Biochemist: The target is a beta-lactamase from Campylobacterales: MLSEAIAFYNQNEFAKALPIFQKLANEKNSEAQFYLGMMYENGEGVFCNIETAKSWYRKASRGRNPDADFRLQSIDQKTNCRC

The starting nanobody, numbered sequentially along its chain, is: QVQLVESGGGSVQAGGSLRLSCAASGNTSSIKAYGWFRQAPGKEREGVAALFLLFDSTYYADSVKGRFTVSLDNAKNTVYLQMNSLKPEDTALYYCAADTSRYIPIGGILYTMDYWGQGTQVTVSA

The two are predicted to dock like this:
Amino acid sequence: MLSEAIAFYNQNEFAKALPIFQKLANEKNSEAQFYLGMMYENGEGVFCNIETAKSWYRKASRGRNPDADFRLQSIDQKTNCRC
Amino acid sequence: QVQLVESGGGSVQAGGSLRLSCAASGNTSSIKAYGWFRQAPGKEREGVAALFLLFDSTYYADSVKGRFTVSLDNAKNTVYLQMNSLKPEDTALYYCAADTSRYIPIGGILYTMDYWGQGTQVTVSA
Repeated sequence: MLSEAIAFYNQNEFAKALPIFQKLANEKNSEAQFYLGMMYENGEGVFCNIETAKSWYRKASRGRNPDADFRLQSIDQKTNCRC
Repeated sequence: QVQLVESGGGSVQAGGSLRLSCAASGNTSSIKAYGWFRQAPGKEREGVAALFLLFDSTYYADSVKGRFTVSLDNAKNTVYLQMNSLKPEDTALYYCAADTSRYIPIGGILYTMDYWGQGTQVTVSA
């Protein structure tokens, strides 16, 4: 399920990836939480929301996801989305 | 479809600097990330730095943080690695790589970049 969602995400099939990532993220899968954070940071399949993105990244970081740590260090004080 | 050509390698004494260049050609609009990798004799290839275009953000391995800087000249499709305060342990064959996936995880090492250059040698003498 996770690898399928990542494949959809990398093919820009966000509508297919989103429900899978949401399910897994709610089940505390830290990698899915990280991908969901990216989708909110960049408005991919959802309206962009930097605070929601940070919230998901923090959850992923609690699960020891190093990519989330990277994003939290780099997602500086932005309150606006990239478009 | 994408070709990468590194240049700028050479020999330098410890404490010196070098700037590597990687010229990308072909279907460069599909590139989402660039990376610099290195392999010292008898060692596994390791990631040195990455530029993620999705975030306009850079990642550096701990061993090079503060000394190396990756940058992109988008008009020339050329990525650079500025290497300062070089140490003998930086001696390696340095590779440029590029990838079309939206994101390459840093937590797994070095995985599969789609395109690779041939490498340029950097030698740092004590």

Structural biologist: All structures and outcomes here come from computational predictions of the interface, not from measurements.

Biochemist: What does L54->A do in the binder's CDR2?

Structural biologist: Predicted binding is weaker. L54 rests against the target's N42, and its backbone hydrogen-bonds to the target's R82. The mutant cannot be placed reliably, but alanine is probably too short to cover N42. The start remains the working design.

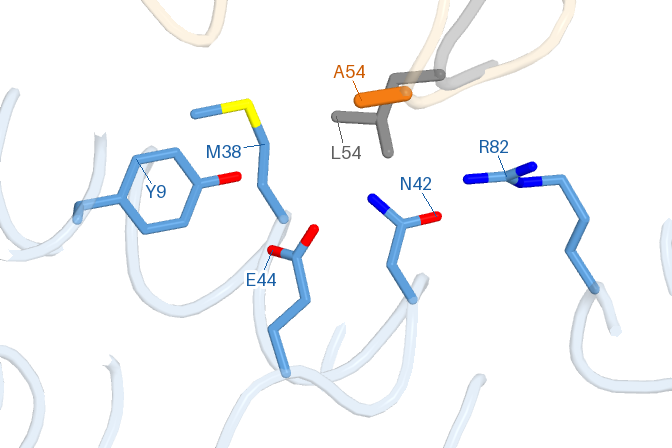
L54->A near target Y9, M38, N42, E44 and R82, with the old side chain gray, the new one orange and target residues blue. Only one of the repeated predictions is pictured each time, with dashes for its possible hydrogen bonds; some don't hold up in repeat predictions, and the text doesn't count them.

Biochemist: And F52->K, in the same loop?

Structural biologist: That is computed to be unfavorable. F52 lies against F70 on a target helix. The lysine mutant's position is uncertain, though a charged, flexible chain is plausibly a poor partner for that nonpolar ring.

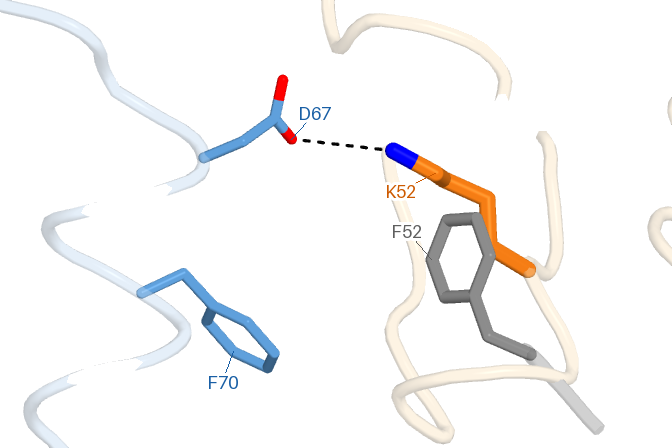
F52->K beside target D67 and F70.

Biochemist: What about L53->H + D56->H?

Structural biologist: The pair underperforms in silico. The backbone of L53 hydrogen-bonds to R82 in a target loop, while D56 only grazes that arginine. No dependable binding geometry emerges, and neither histidine can be singled out.

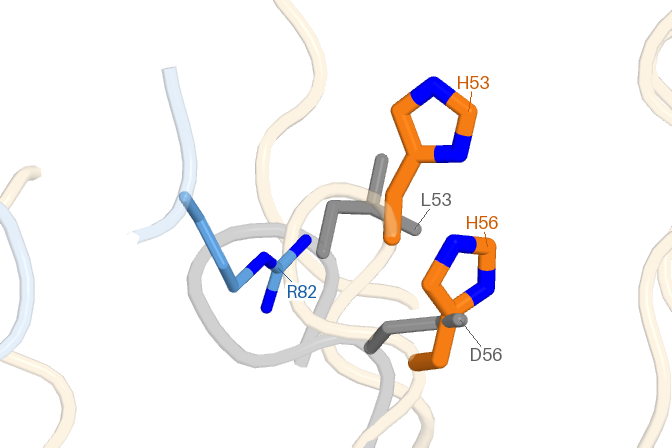
L53->H + D56->H near target R82, overlaid on the earlier design's pose.

Biochemist: In CDR3, how does S101->L fare?

Structural biologist: It is expected to enhance affinity. Serine hardly reaches the target's N10, whereas leucine settles against it, so the longer side chain probably supplies useful contact surface. This becomes the working design.

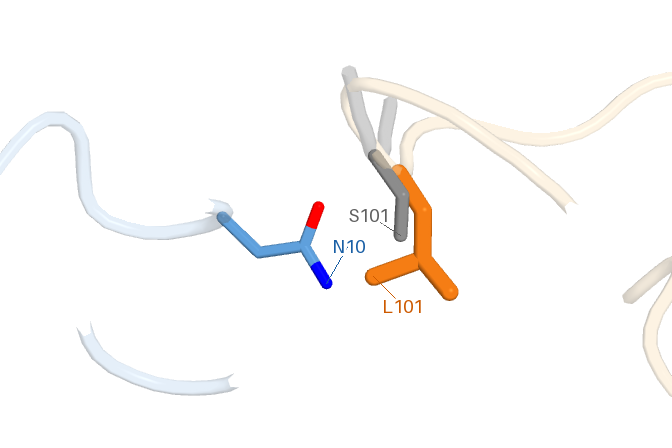
S101->L next to target N10.

Biochemist: What happens with L54->I + F55->L + Y111->S?

Structural biologist: This mutant is predicted to be harmful. I54 merely brushes the target's N42 and E44, where leucine sat firmly against N42. L55 keeps phenylalanine's contacts with target M38 and R71, but loses E41 and a backbone hydrogen bond to K78. Position 111 in CDR3 makes no lasting contact either way. Although the binder's Y103 gains target F70, the thinner CDR2 packing may outweigh that.

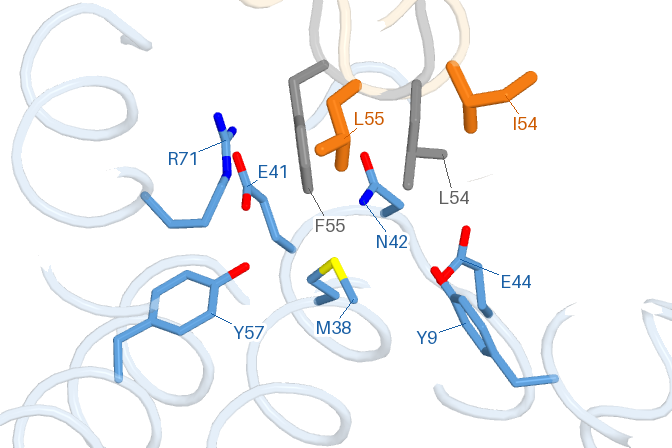
L54->I + F55->L among target Y9, M38, E41, N42, E44, Y57 and R71.

Biochemist: How about T58->V + L101->Q + D114->S?

Structural biologist: Predicted binding is much stronger. Q101 hydrogen-bonds to the target's N10, where leucine only packed, and an amide is a natural partner for another amide. V58 in CDR2 skims target F70 as threonine did, and position 114 in CDR3 stays out of steady contact. The binder's S57 also comes to rest on F70. The new bond is an appealing explanation, but no swap is isolated. All three enter the working design.

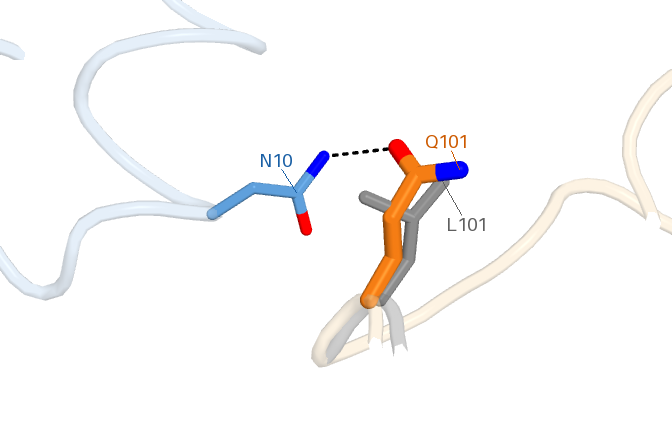
L101->Q beside target N10.

Biochemist: What comes of F52->Y + V58->L + Y103->E?

Structural biologist: It is computed to be strongly unfavorable. F52 and, marginally, V58 meet the target's F70. Y103 in CDR3 lies against target F34, M38 and D67, hydrogen-bonds to D67, and reaches N10 through its backbone. The mutant has no trustworthy pose. Glutamate would remove the ring and put negative charge near D67, though the other swaps may contribute.

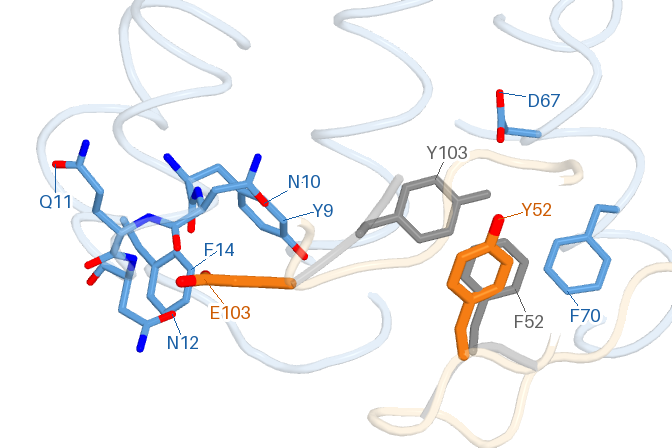
Y103->E + F52->Y overlaid on the earlier design's pose, with target Y9, N10, Q11, N12, F14, D67 and F70.

Biochemist: And F55->Y + Q101->Y + P105->G?

Structural biologist: These are expected to reduce affinity sharply. On the target, F55 nestles against M38, E41 and R71, Q101 bonds to N10, and P105 lightly touches Y35 and D67. The prediction cannot settle the mutant's placement. An added hydroxyl at 55, a lost amide at 101 or a floppier CDR3 could each matter.

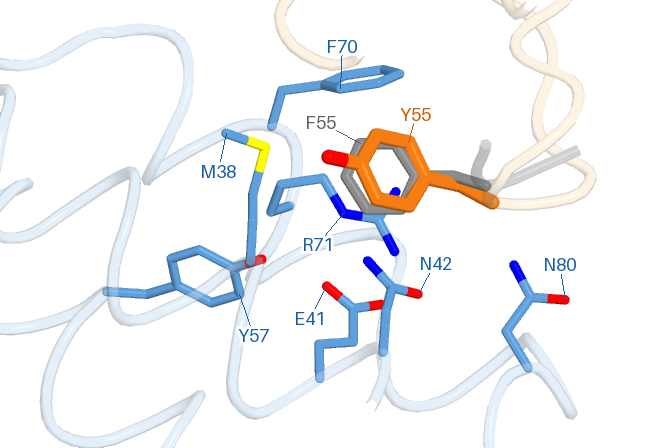
F55->Y amid target M38, E41, N42, Y57, F70, R71 and N80.

Biochemist: What does R102->M do by itself?

Structural biologist: It underperforms badly in silico. This CDR3 arginine lies along the target's Y9 and F14, hydrogen-bonds to N12, forms a salt bridge with E44, and bonds to N10 through its backbone. The mutant's pose is unresolved. Methionine offers a long nonpolar chain but no charged tip, which suggests that the polar interactions matter.

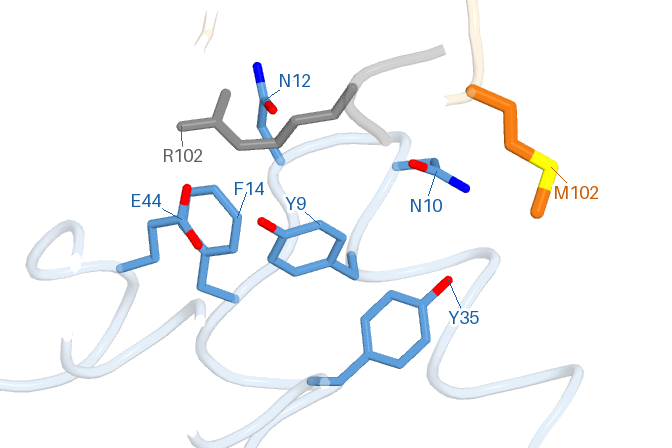
R102->M overlaid on the earlier design's pose, near target Y9, N10, N12, F14, Y35 and E44.

Biochemist: What about F55->L alone?

Structural biologist: Predicted binding is much weaker. Leucine retains the target's M38 and R71 but gives up E41, and the neighboring L54 comes off target N42. New contacts appear: the L55 backbone and S57 hydrogen-bond to target K78, Y103 meets target F70, and I106 meets target P66. They apparently cannot make up for the broad phenyl ring.

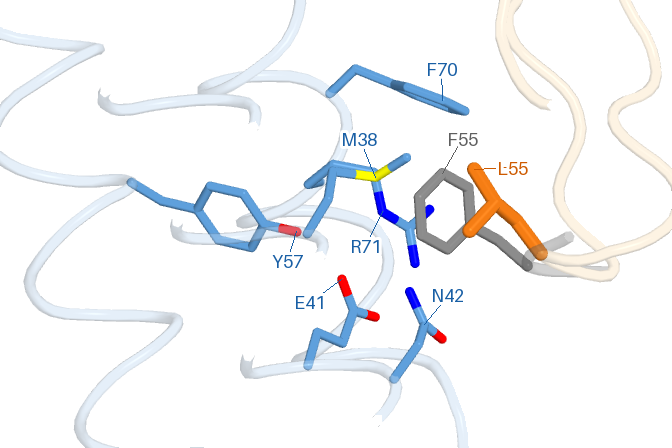
F55->L with target M38, E41, N42, Y57, F70 and R71.

Biochemist: How does F55->R + Y59->F + Y103->Q do?

Structural biologist: It is predicted to be very harmful, and no reliable complex results. It removes the rings at 55 and 103, which both contact the target's M38, and the hydroxyl of Y59, a CDR2 residue resting on target F70. Arginine might also be repelled by target R71, but the causes cannot be separated.

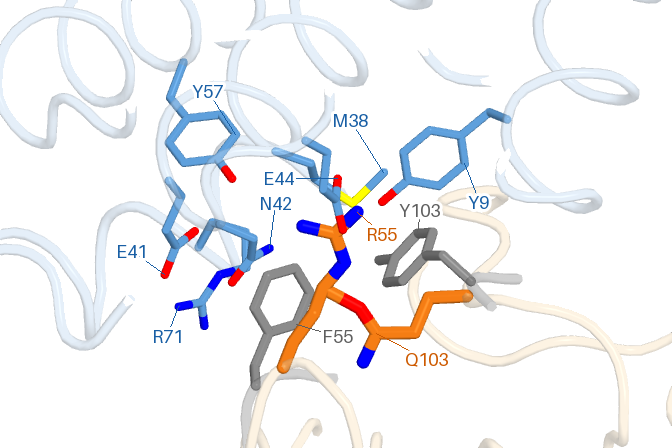
F55->R + Y103->Q overlaid on the earlier design's pose, with target Y9, M38, E41, N42, E44, Y57 and R71.

Biochemist: And R102->W + Y103->H + P105->K?

Structural biologist: The computed effect is highly unfavorable. Tryptophan cannot form arginine's salt bridge with the target's E44, histidine may fall short of tyrosine's bond to target D67, and lysine removes proline's backbone restraint. With the mutant's pose in doubt, these are only possibilities.

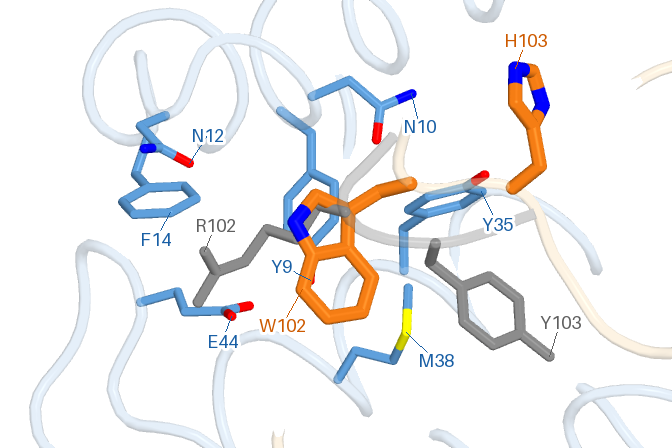
R102->W + Y103->H overlaid on the earlier design's pose, with target Y9, N10, N12, F14, Y35, M38 and E44.

Biochemist: What is the effect of R102->Y?

Structural biologist: A large reduction in affinity is expected, again without a credible pose. Tyrosine could in principle pack with the target's Y9 and F14 and donate a hydrogen bond. Like methionine and tryptophan, however, it lacks the positive charge that pairs with target E44.

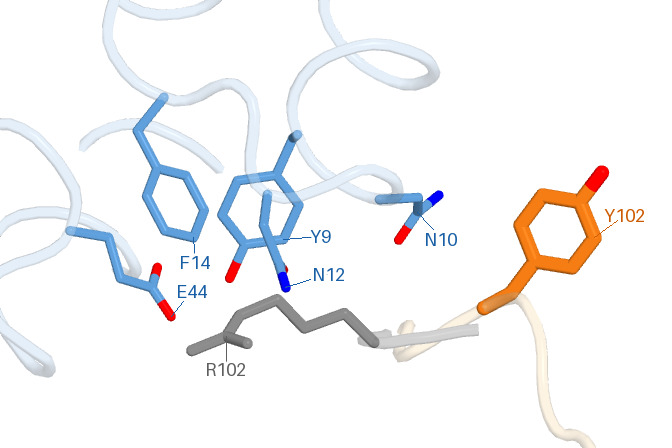
R102->Y overlaid on the earlier design's pose, near target Y9, N10, N12, F14 and E44.

Biochemist: How does P105->Y turn out?

Structural biologist: It falls far behind the working design in silico, and its placement is uncertain. Proline only brushes the target's Y35 and D67, so the contacts explain little. It may instead hold CDR3 in shape, which would fit the glycine and lysine mutants too.

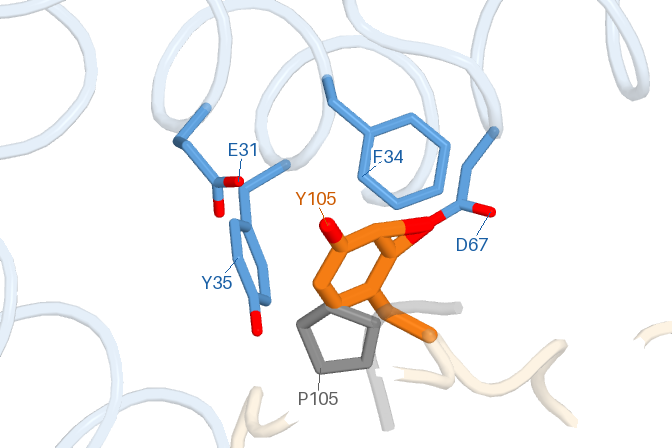
P105->Y near target E31, F34, Y35 and D67.

Biochemist: And its neighbor, I104->F?

Structural biologist: Predicted binding is far weaker. Both side chains make only glancing contact with the target's D67, so the contacts do not account for this result.

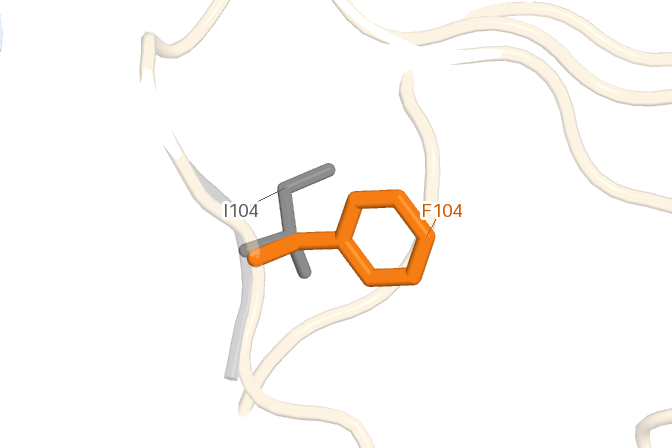
I104->F, with no target residue close enough to be drawn.

Biochemist: What about F52->M + S57->N + I106->F?

Structural biologist: Together they are computed to be very unfavorable. M52 loses the target's F70, while N57 keeps it. In CDR3, F106 retains the backbone hydrogen bond to target D67 but loses isoleucine's packing against D67 and F70. Contact with target N42 also passes from L54 to F55. Poorer coverage of F70 is a plausible cause, though no one swap can be blamed.

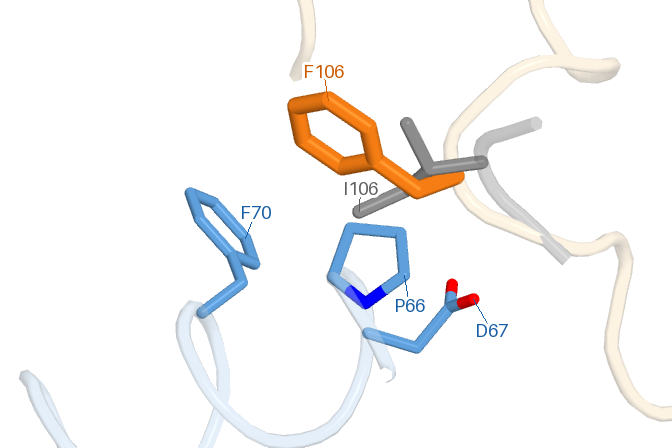
I106->F beside target P66, D67 and F70.

Biochemist: What does I106->R do?

Structural biologist: It is predicted to be severely harmful, with no well-defined pose. Arginine might seem a match for the target's D67, but isoleucine bonds to that residue through its backbone and packs against it and F70. A compact nonpolar side chain probably suits this spot better.

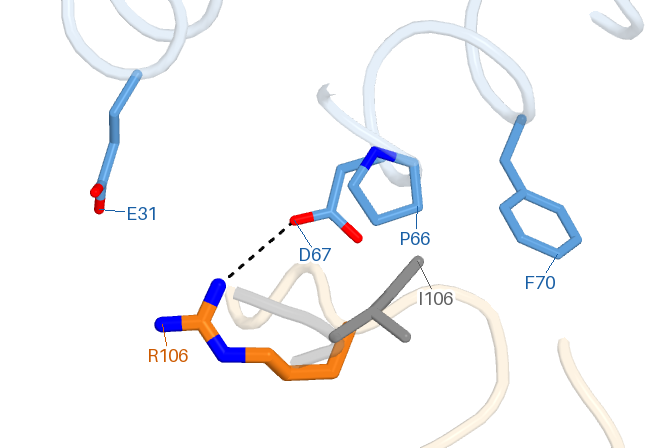
I106->R near target E31, P66, D67 and F70.

Biochemist: And I106->L + G107->R?

Structural biologist: This pair outperforms the working design in silico. Leucine preserves both the backbone bond to the target's D67 and the packing against D67 and F70. R107, like glycine, has no steady target partner. The contacts therefore do not explain the gain or show which swap supplies it. Both join the working design.

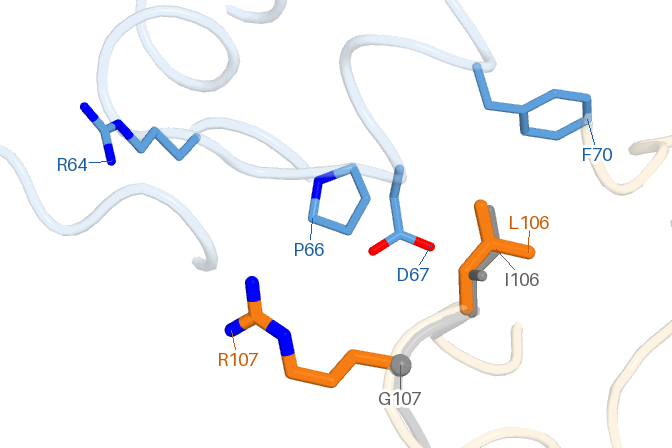
I106->L + G107->R with target R64, P66, D67 and F70.

Biochemist: How does F55->L fare in this background?

Structural biologist: It is expected to reduce affinity. Leucine holds the target's M38, R71 and the backbone bond to K78, but loses E41 and the backbone bond to R82. L54 again leaves target N42. Meanwhile R102 packs against target N10, and R107 meets target P66 and hydrogen-bonds to the backbone of target R64. Even so, phenylalanine seems to fill this site better, and it stays.

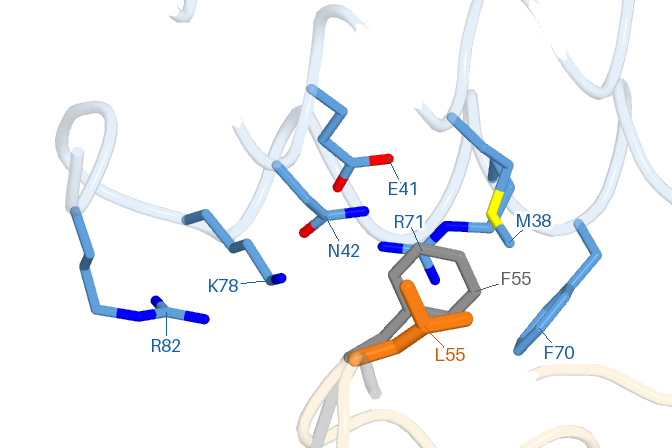
F55->L among target M38, E41, N42, F70, R71, K78 and R82.

Biochemist: Which design comes out best overall?

Structural biologist: The one carrying T58->V + S101->Q + I106->L + G107->R + D114->S. Its predicted binding is much stronger than the start's, and its interface is modelled with confidence. The sequence is: QVQLVESGGGSVQAGGSLRLSCAASGNTSSIKAYGWFRQAPGKEREGVAALFLLFDSVYYADSVKGRFTVSLDNAKNTVYLQMNSLKPEDTALYYCAADTQRYIPLRGILYTMSYWGQGTQVTVSA

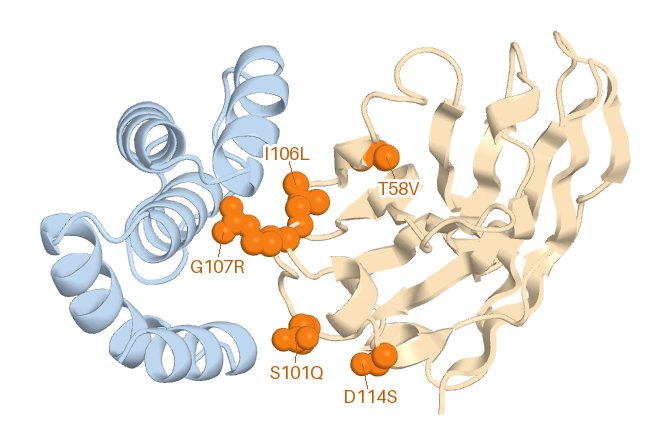
The final complex, with the target pale blue, the binder pale orange and side chains that differ from the start as orange spheres.

Biochemist: So what does this target want from a binder?

Structural biologist: In CDR2, the predictions favor nonpolar packing: phenylalanine at 55 against target M38, E41 and R71, leucine at 54 against target N42, and phenylalanine at 52 against target F70, which the binder's S57 and Y59 also cover.

In CDR3, they favor arginine at 102, spanning the target's Y9 and F14 and pairing with E44. They also favor leucine or isoleucine at 106 against target D67 and F70, and a longer side chain than serine at 101 to reach target N10, with glutamine in the best design. Tyrosine at 103, meeting target F34, M38 and D67, looks important, though it is only ever replaced alongside other swaps.

They argue against shrinking 54 or 55, putting positive charge at 52 or 106, and removing it from 102. They also disfavor large aromatics in place of I104 or P105, even though those binder residues scarcely contact the target.